Biochemist: What surface does the nanobody cover on this HTH luxR-type domain-containing protein from Actinomycetota? Here are the sequences.

Target: MLERGVPHPTSSQRQQEIRKAFDALTPRQREICALISEGLINEEIANQLTVEPASVKRAVTRILATLGLRNRTQIAIGWFKAGM

Starting nanobody: QVQLQESGGGLVQPGGSLRLSCAASGLTDSIKAMGWFRQAPGKEREFVAMIIILFGITDYADSVKGRFTISRDNGKNTVYLQMDSLKPEDTAVYYCAAALRPSTGYGDEDAYDSWGQGTQVTVSS

Predicted starting complex, target first:
């Protein structure tokens, strides 16, 4: 029985579909998603990537539009659901 | 093209429950989100609930939070609206809608490209 807390086959398929959506982002965009998921703010991300915070802000806006998400919290939720 | 068919509406007493279904057909792989809206007589259609199909992320109008639950089937072709603790003010025609493009504003009607014909929910003693 695949009940009570045991992952269903469809949840594995959905995880792979979510990964595919993140894989369609650029490598830089995926780096930003990973850092968002670790709890970094834009200034910390910018420092780690040696770019301006405004560049990170614009990248986050573009990631949200591409994935159809409302805010950076949802990026982190999606990243976790992708099993990354 | 995506076609939507709602079902499960009806008459129920206050405090009762109903489960609405919305079956999608056609080019369903293009669906990014599905939502429920409702329109009471003499009022504007209002947002009820939505789900982002890929991510399973949901949102609700404040008036239904804690009472209504939107969910999806594994095939991504059907969504459900479980309506518990129904009140007379929930009486409305409930419409299913599908967004075929990514959006950051799925609470707005303008994000949705396809609409069902609606199903009547009447909550009356």
């Amino acid at each position: 029985m695949l009940e009570r807390g045991v992952p269903h086959p469809t949840s594995s398929q959905r995880q792979q579909e979510i990964r595919k959506a993140f894989d369609a982002l650029t490598p830089r965009q995926r780096e930003i998603c990973a850092l968002i998921s670790e709890g970094l703010i834009n200034e910390e991300i910018a420092n780690q990537l040696t770019v301006e915070p405004a560049s990170v802000k614009r990248a986050v806006t573009r990631i949200l539009a591409t994935l159809g998400l409302r805010n950076r919290t949802q990026i982190a939720i999606g990243w976790f659901k992708a099993g990354m | 093209q995506v076609q939507l068919q709602e079902s499960g509406g009806g008459l129920v007493q206050p405090g009762g429950s109903l489960r609405l279904s919305c079956a999608a057909s056609g080019l369903t792989d293009s669906i990014k989100a599905m939502g429920w809206f409702r329109q009471a007589p003499g009022k504007e259609r209002e947002f009820v609930a939505m789900i982002i199909i890929l991510f399973g992320i949901t949102d609700y109008a404040d008036s239904v939070k804690g009472r209504f639950t939107i969910s999806r089937d594994n095939g991504k072709n059907t969504v459900y609206l479980q309506m518990d603790s129904l009140k007379p003010e929930d009486t409305a025609v409930y419409y299913c809608a599908a967004a075929l493009r990514p959006s950051t504003g799925y609470g707005d009607e303008d994000a949705y490209d396809s609409w069902g014909q609606g199903t009547q929910v009447t909550v009356s003693s």

Structural biologist: It covers a largely hydrophobic patch of helices and a connecting loop, including target Ile18, Leu64, Leu69 and Ile77, with Arg14 and Arg70 at the edges. All structures and binding effects here are computed, not measured. Numbering runs sequentially along each chain, without an antibody scheme.

Biochemist: What happens with Pro102 to His, Ser103 to Thr and Thr104 to Phe, in the binder's CDR3?

Structural biologist: That mutant is far inferior by the score. Thr104 originally rests against target Leu64 and Leu69, while the other two graze the surface. No reliable pose emerges afterwards, so crowding by the larger side chains is only a guess.

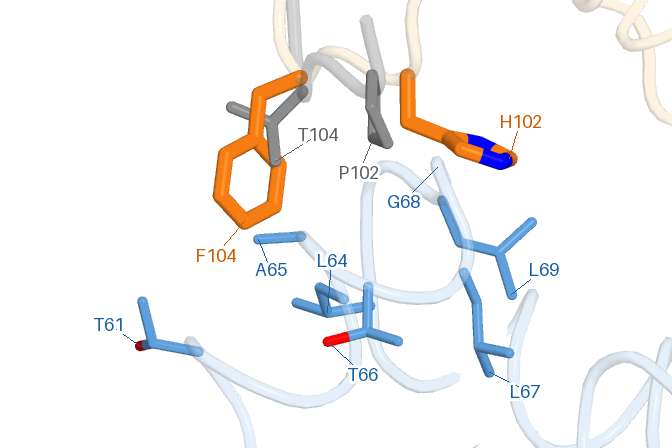
Thr104 to Phe and Pro102 to His near target Leu64, Ala65 and Leu69, with old side chains gray, new ones orange and target residues blue. In every panel, a dashed line is a polar contact in that particular model; some don't hold up in repeat predictions, and the text doesn't count them.

Biochemist: And Phe55 to Leu alone, in CDR2?

Structural biologist: By the score, it is far inferior to the starting design. Phe55 nestles among target Ile18, Leu67, Leu69 and Gly78; leucine loses Leu67 and picks up Gln74. The binder shifts, gaining contacts such as a hydrogen bond from its Lys32 to the target's Thr66 backbone, but losing others, including its Ile57 against target Ile77. The broad ring probably seats the loop better.

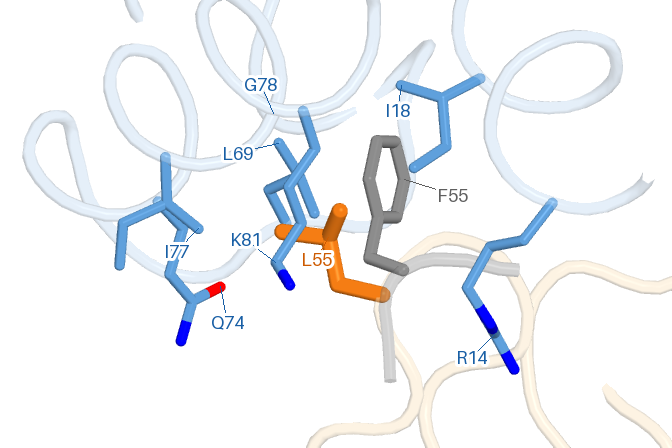
Phe55 to Leu beside target Ile18, Leu69, Gln74 and Gly78.

Biochemist: What about Ile53 to Val, Leu54 to Ser and Phe55 to Tyr?

Structural biologist: Far inferior by the score, with no dependable pose. Ile53 only brushes target Arg14, but Leu54 lies against target Glu17 and Ile18. Serine removes nonpolar surface and tyrosine brings a hydroxyl to a greasy site; either could be costly.

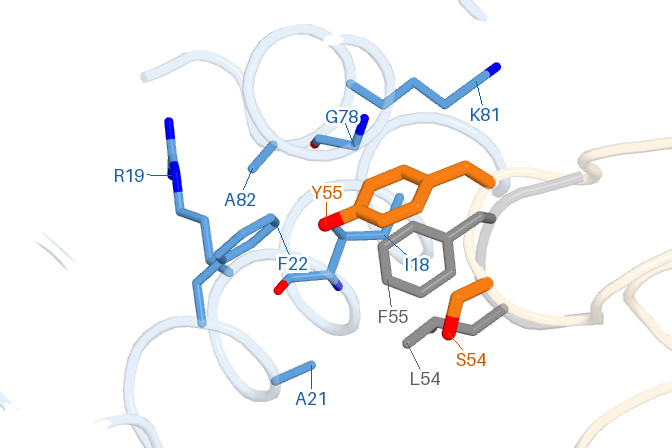
Phe55 to Tyr and Leu54 to Ser, laid onto the earlier pose, near target Ile18, Phe22 and Gly78.

Biochemist: How do Thr104 to Pro and Asp110 to Gly fare in CDR3?

Structural biologist: The pair is plainly inferior by the score. Threonine's packing on target Leu64 and Leu69 gives way to glancing contact with Leu69 and Arg70, although binder Ile52 now leans on Leu69. Position 110 makes no lasting contact either way.

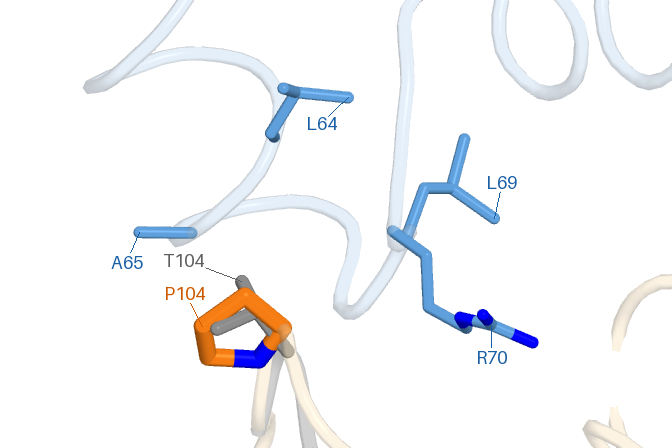
Thr104 to Pro near target Leu64, Leu69 and Arg70.

Biochemist: Suppose Thr104 to Pro comes with Arg101 to Glu, also in CDR3?

Structural biologist: That too is plainly inferior by the score. Position 101 has no stable contact before or after, and proline again just skims target Leu69 and Arg70. Losing Leu64 may be the cost both mutants share.

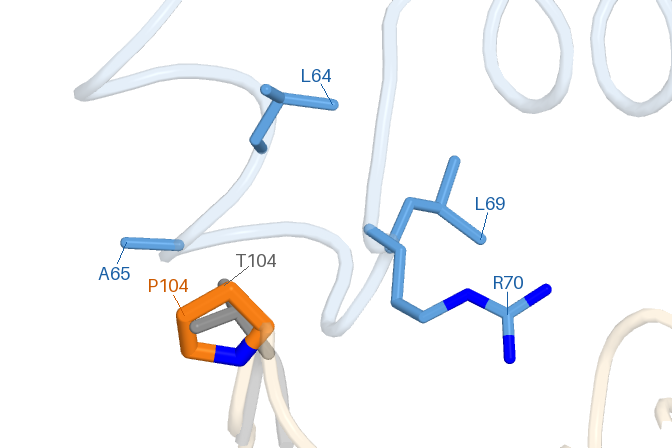
Thr104 to Pro beside target Leu64, Ala65, Leu69 and Arg70.

Biochemist: And Ile53 to Val, Asp59 to Asn and Thr104 to Tyr?

Structural biologist: The score rates this mutant far inferior, and its placement is uncertain. Asp59, in CDR2, forms a salt bridge with target Arg70 that neutral asparagine cannot make. Tyrosine also adds bulk at 104, so the causes are entangled.

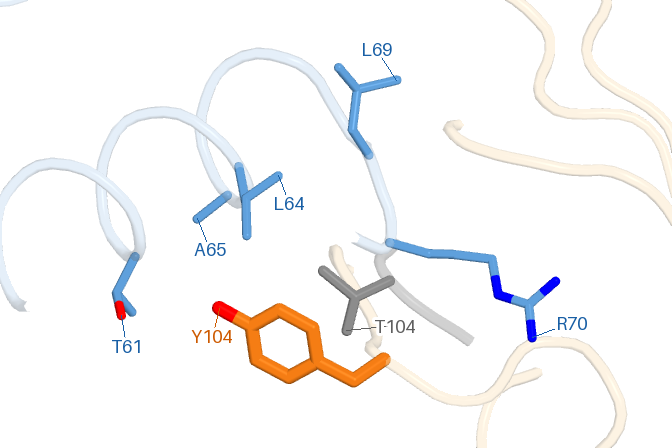
Thr104 to Tyr near target Leu64, Leu69 and Arg70.

Biochemist: What of Ile52 to Pro and Ile53 to Val in CDR2, with Tyr106 to Lys in CDR3?

Structural biologist: They are far inferior by the score and yield no trustworthy pose. The original contacts are light: Ile52 with target Gly68, Leu69 and Gln74, Ile53 with Arg14, and Tyr106 with Gly68. That explains little, though proline might distort CDR2.

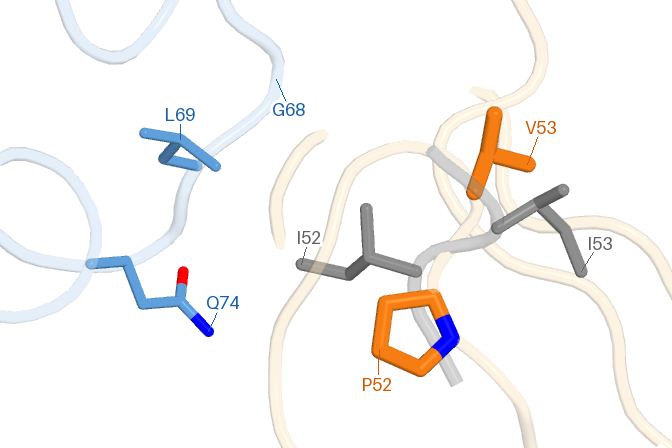
Ile52 to Pro and Ile53 to Val, with target Gly68, Leu69 and Gln74.

Biochemist: How about Leu54 to Gln, Phe55 to Trp and Ser103 to Gln?

Structural biologist: By the score, far inferior, without a settled pose. Both CDR2 residues that meet target Ile18 change, one becoming polar and the other larger, which may spoil the fit. Ser103 had only grazed target Gly68 and Leu69.

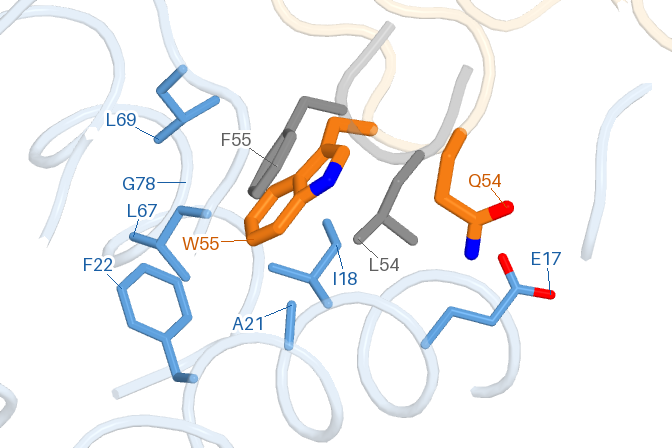
Phe55 to Trp and Leu54 to Gln near target Glu17, Ile18 and Leu69.

Biochemist: And Phe55 to Trp with Pro102 to Gly and Thr104 to Ser?

Structural biologist: This combination is also far inferior by the score, and cannot be placed reliably. Tryptophan may overfill the space between target Ile18 and Leu69, but glycine could loosen CDR3, and serine offers target Leu64 less surface.

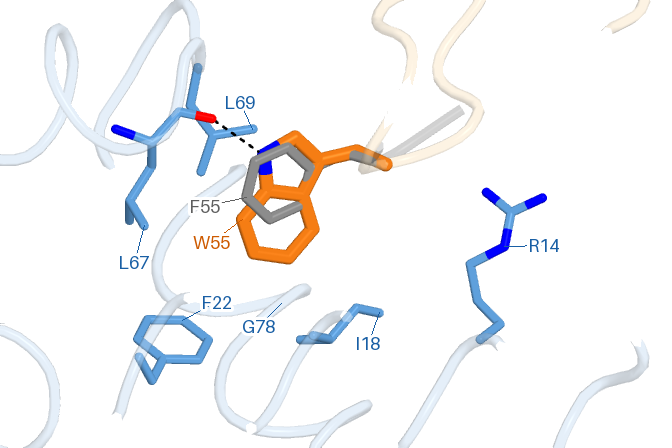
Phe55 to Trp among target Ile18, Leu67, Leu69 and Gly78.

Biochemist: What about Leu54 to Ile with Thr104 to Pro?

Structural biologist: It comes out far inferior by the score, lacking a credible pose. Earlier mutants with Pro104 still docked, so I suspect isoleucine's branching near the backbone fits poorly against target Glu17 and Ile18.

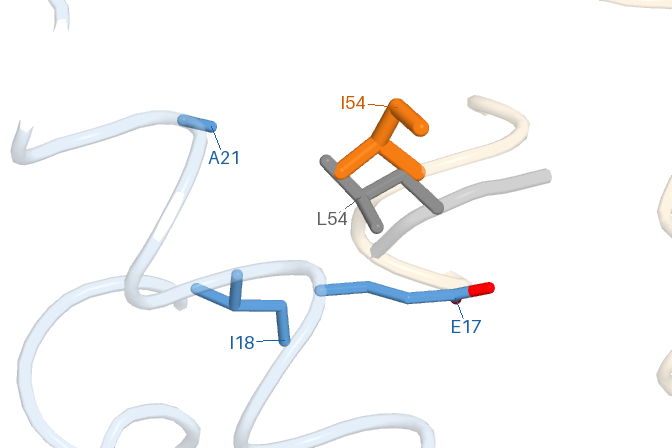
Leu54 to Ile beside target Glu17, Ile18 and Ala21.

Biochemist: And Arg101 to Glu by itself?

Structural biologist: It is plainly superior by the score and becomes the running best. Neither side chain holds a target contact, so contacts don't explain it. Reversing the charge might suit the arginine-bearing target surface. The result also implicates proline in the earlier pairing's loss.

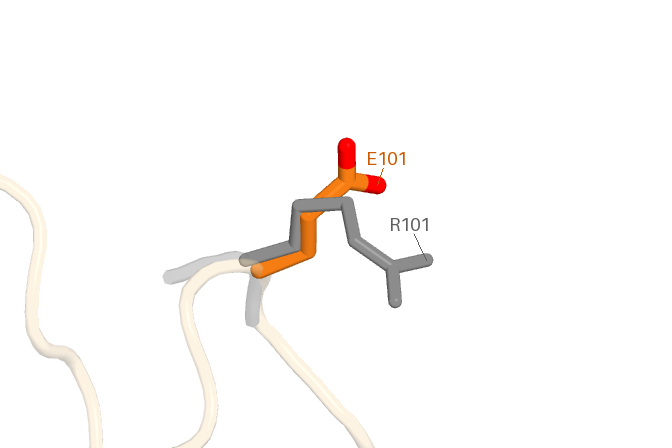
Arg101 to Glu, with no target residue close enough to draw.

Biochemist: With Glu101 kept, what do Leu54 to Ser, Phe55 to Ile and Ile57 to Leu do?

Structural biologist: The mutant is far inferior to the running best by the score, with no clear pose. Phe55 had been reaching target Phe22 as well, and Ile57 lay against target Gln74 and Ile77. Shrinking or reshaping all three probably undoes CDR2's close fit.

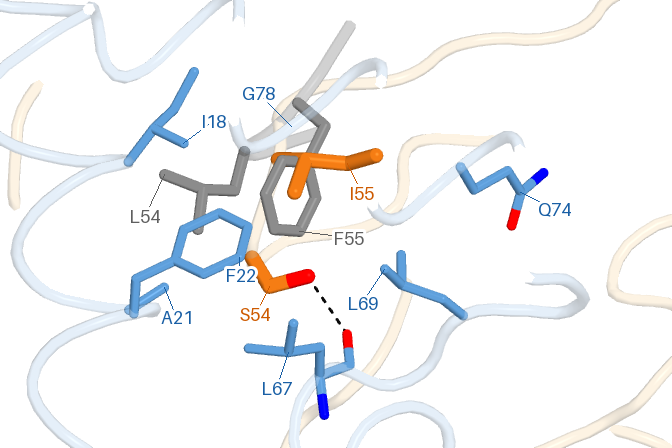
Phe55 to Ile and Leu54 to Ser near target Ile18, Phe22 and Leu69.

Biochemist: And Leu54 to Tyr alone?

Structural biologist: That single replacement is far inferior by the score and leaves the pose unresolved. The site against target Glu17 and Ile18 seems to favor leucine's particular shape, since a larger ring is no substitute.

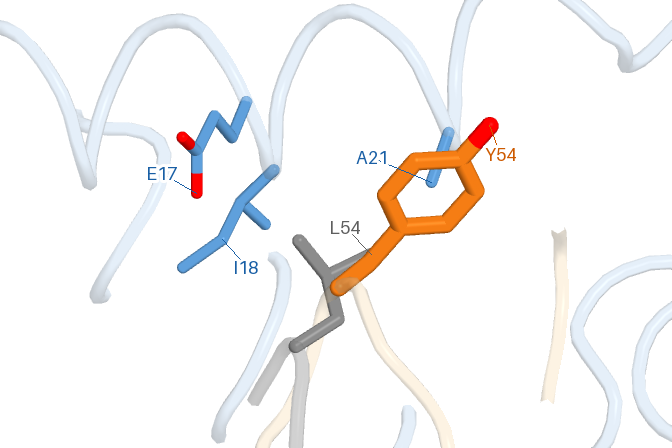
Leu54 to Tyr beside target Glu17, Ile18 and Ala21.

Biochemist: What about Ala99 to Gly and Gly107 to Leu, in CDR3?

Structural biologist: By the score they are plainly superior, and both enter the running best. Neither position had a persistent contact. Leu107 now lies against target Arg70, whose side chain has a nonpolar stretch, while binder Thr104 loses target Leu69. The new packing plausibly helps, but Gly99 may contribute without touching the target.

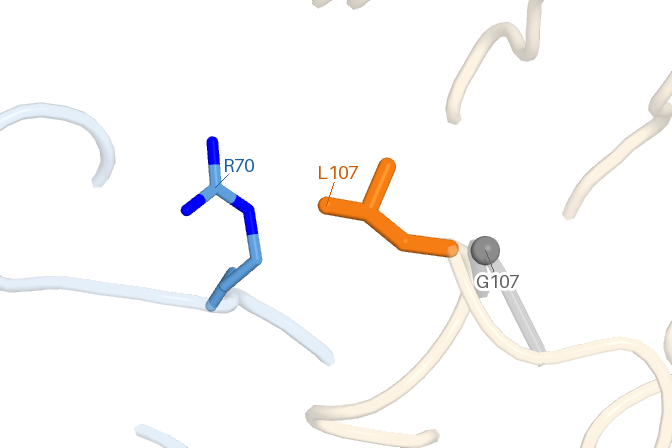
Gly107 to Leu beside target Arg70.

Biochemist: Next, Ser103 to Ala, Thr104 to Lys and Tyr106 to Trp?

Structural biologist: Far inferior by the score, with no convincing pose. In the running best, Thr104 sits against target Leu64 and Ala65, a nonpolar spot that may not suit a long, charged lysine. The other two only brush the loop at target Gly68, but cannot be excluded.

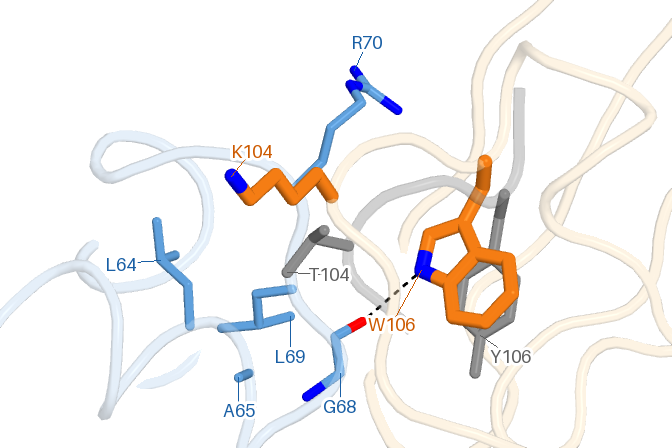
Thr104 to Lys and Tyr106 to Trp near target Leu64, Ala65 and Gly68.

Biochemist: And Leu54 to Arg, Ile57 to Asn and Asp59 to Pro?

Structural biologist: The score puts that far inferior to the running best, and the pose is undetermined. Polar groups replace the hydrophobic ones facing target Ile18 and Ile77, and the charge that pairs with target Arg70 disappears. Any of these could matter.

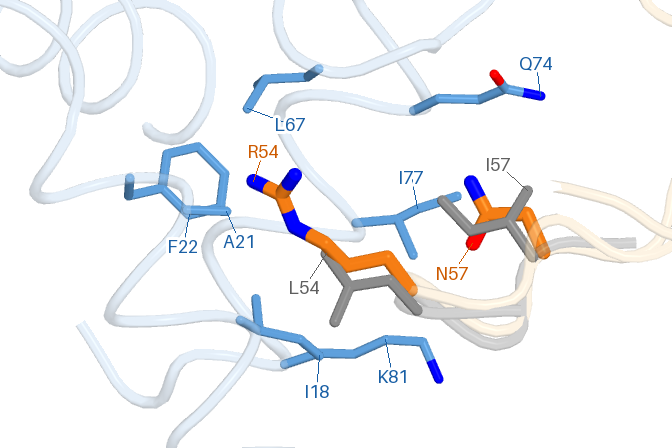
Leu54 to Arg and Ile57 to Asn, laid onto the earlier pose, near target Ile18, Gln74 and Ile77.

Biochemist: What about Gly56 to Glu in CDR2, with Thr104 to Pro and Asp110 to Gly?

Structural biologist: This mutant is plainly superior by the score, so all three are kept. Where glycine made no lasting contact, Glu56 lies against target Arg14 and forms a salt bridge. The binder's Leu54 backbone gains a hydrogen bond to Arg14 too, though Phe55 loses target Phe22. Gly110 stays clear of the target, and proline this time preserves the packing on target Leu64 and Ala65. The two CDR3 replacements were inferior together earlier, which points to Glu56, but the loop around them has also changed.

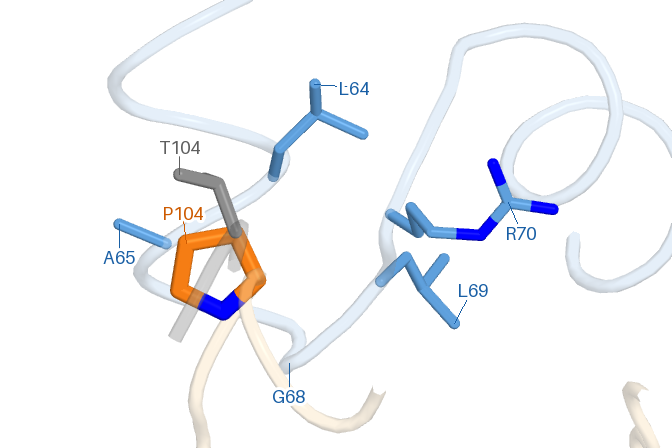
Thr104 to Pro beside target Leu64 and Ala65.

Biochemist: Which design is best overall?

Structural biologist: That last one, far superior to the start by the score, with a confidently predicted interface. It carries Glu56, Gly99, Glu101, Pro104, Leu107 and Gly110.

Final nanobody: QVQLQESGGGLVQPGGSLRLSCAASGLTDSIKAMGWFRQAPGKEREFVAMIIILFEITDYADSVKGRFTISRDNGKNTVYLQMDSLKPEDTAVYYCAAGLEPSPGYLDEGAYDSWGQGTQVTVSS

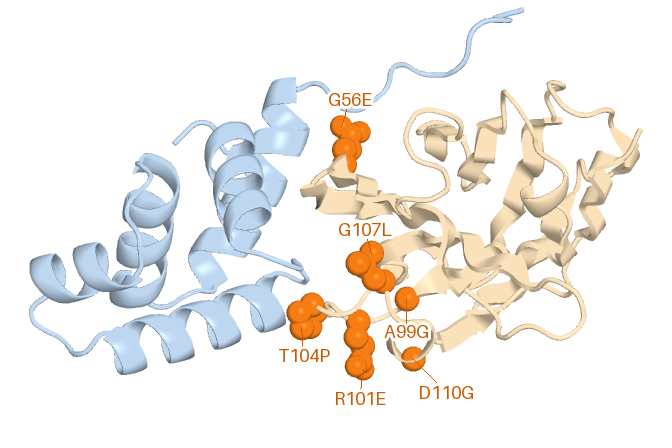
The final complex, with the target pale blue, the binder pale orange and changed side chains as orange spheres.

Biochemist: So what does this target want from a binder?

Structural biologist: The predictions favor a closely fitted hydrophobic CDR2: Leu54 against target Glu17 and Ile18, Phe55 among Ile18, Leu69 and Gly78, and Ile57 against Gln74 and Ile77. Binder backbone hydrogen bonds to target Arg14 and Lys81 accompany that core. At the edges, they favor acidic side chains, with Glu56 pairing with target Arg14 and Asp59 with Arg70, plus Glu101 away from direct contact. In CDR3, they favor a compact residue at 104 that reaches target Leu64, and leucine at 107 against Arg70.

They argue against reshaping Leu54 or Phe55, where the evidence includes single replacements. Less certainly, since these changes came in groups, they disfavor bulk at 104, a polar residue at 57 and losing the charge at 59.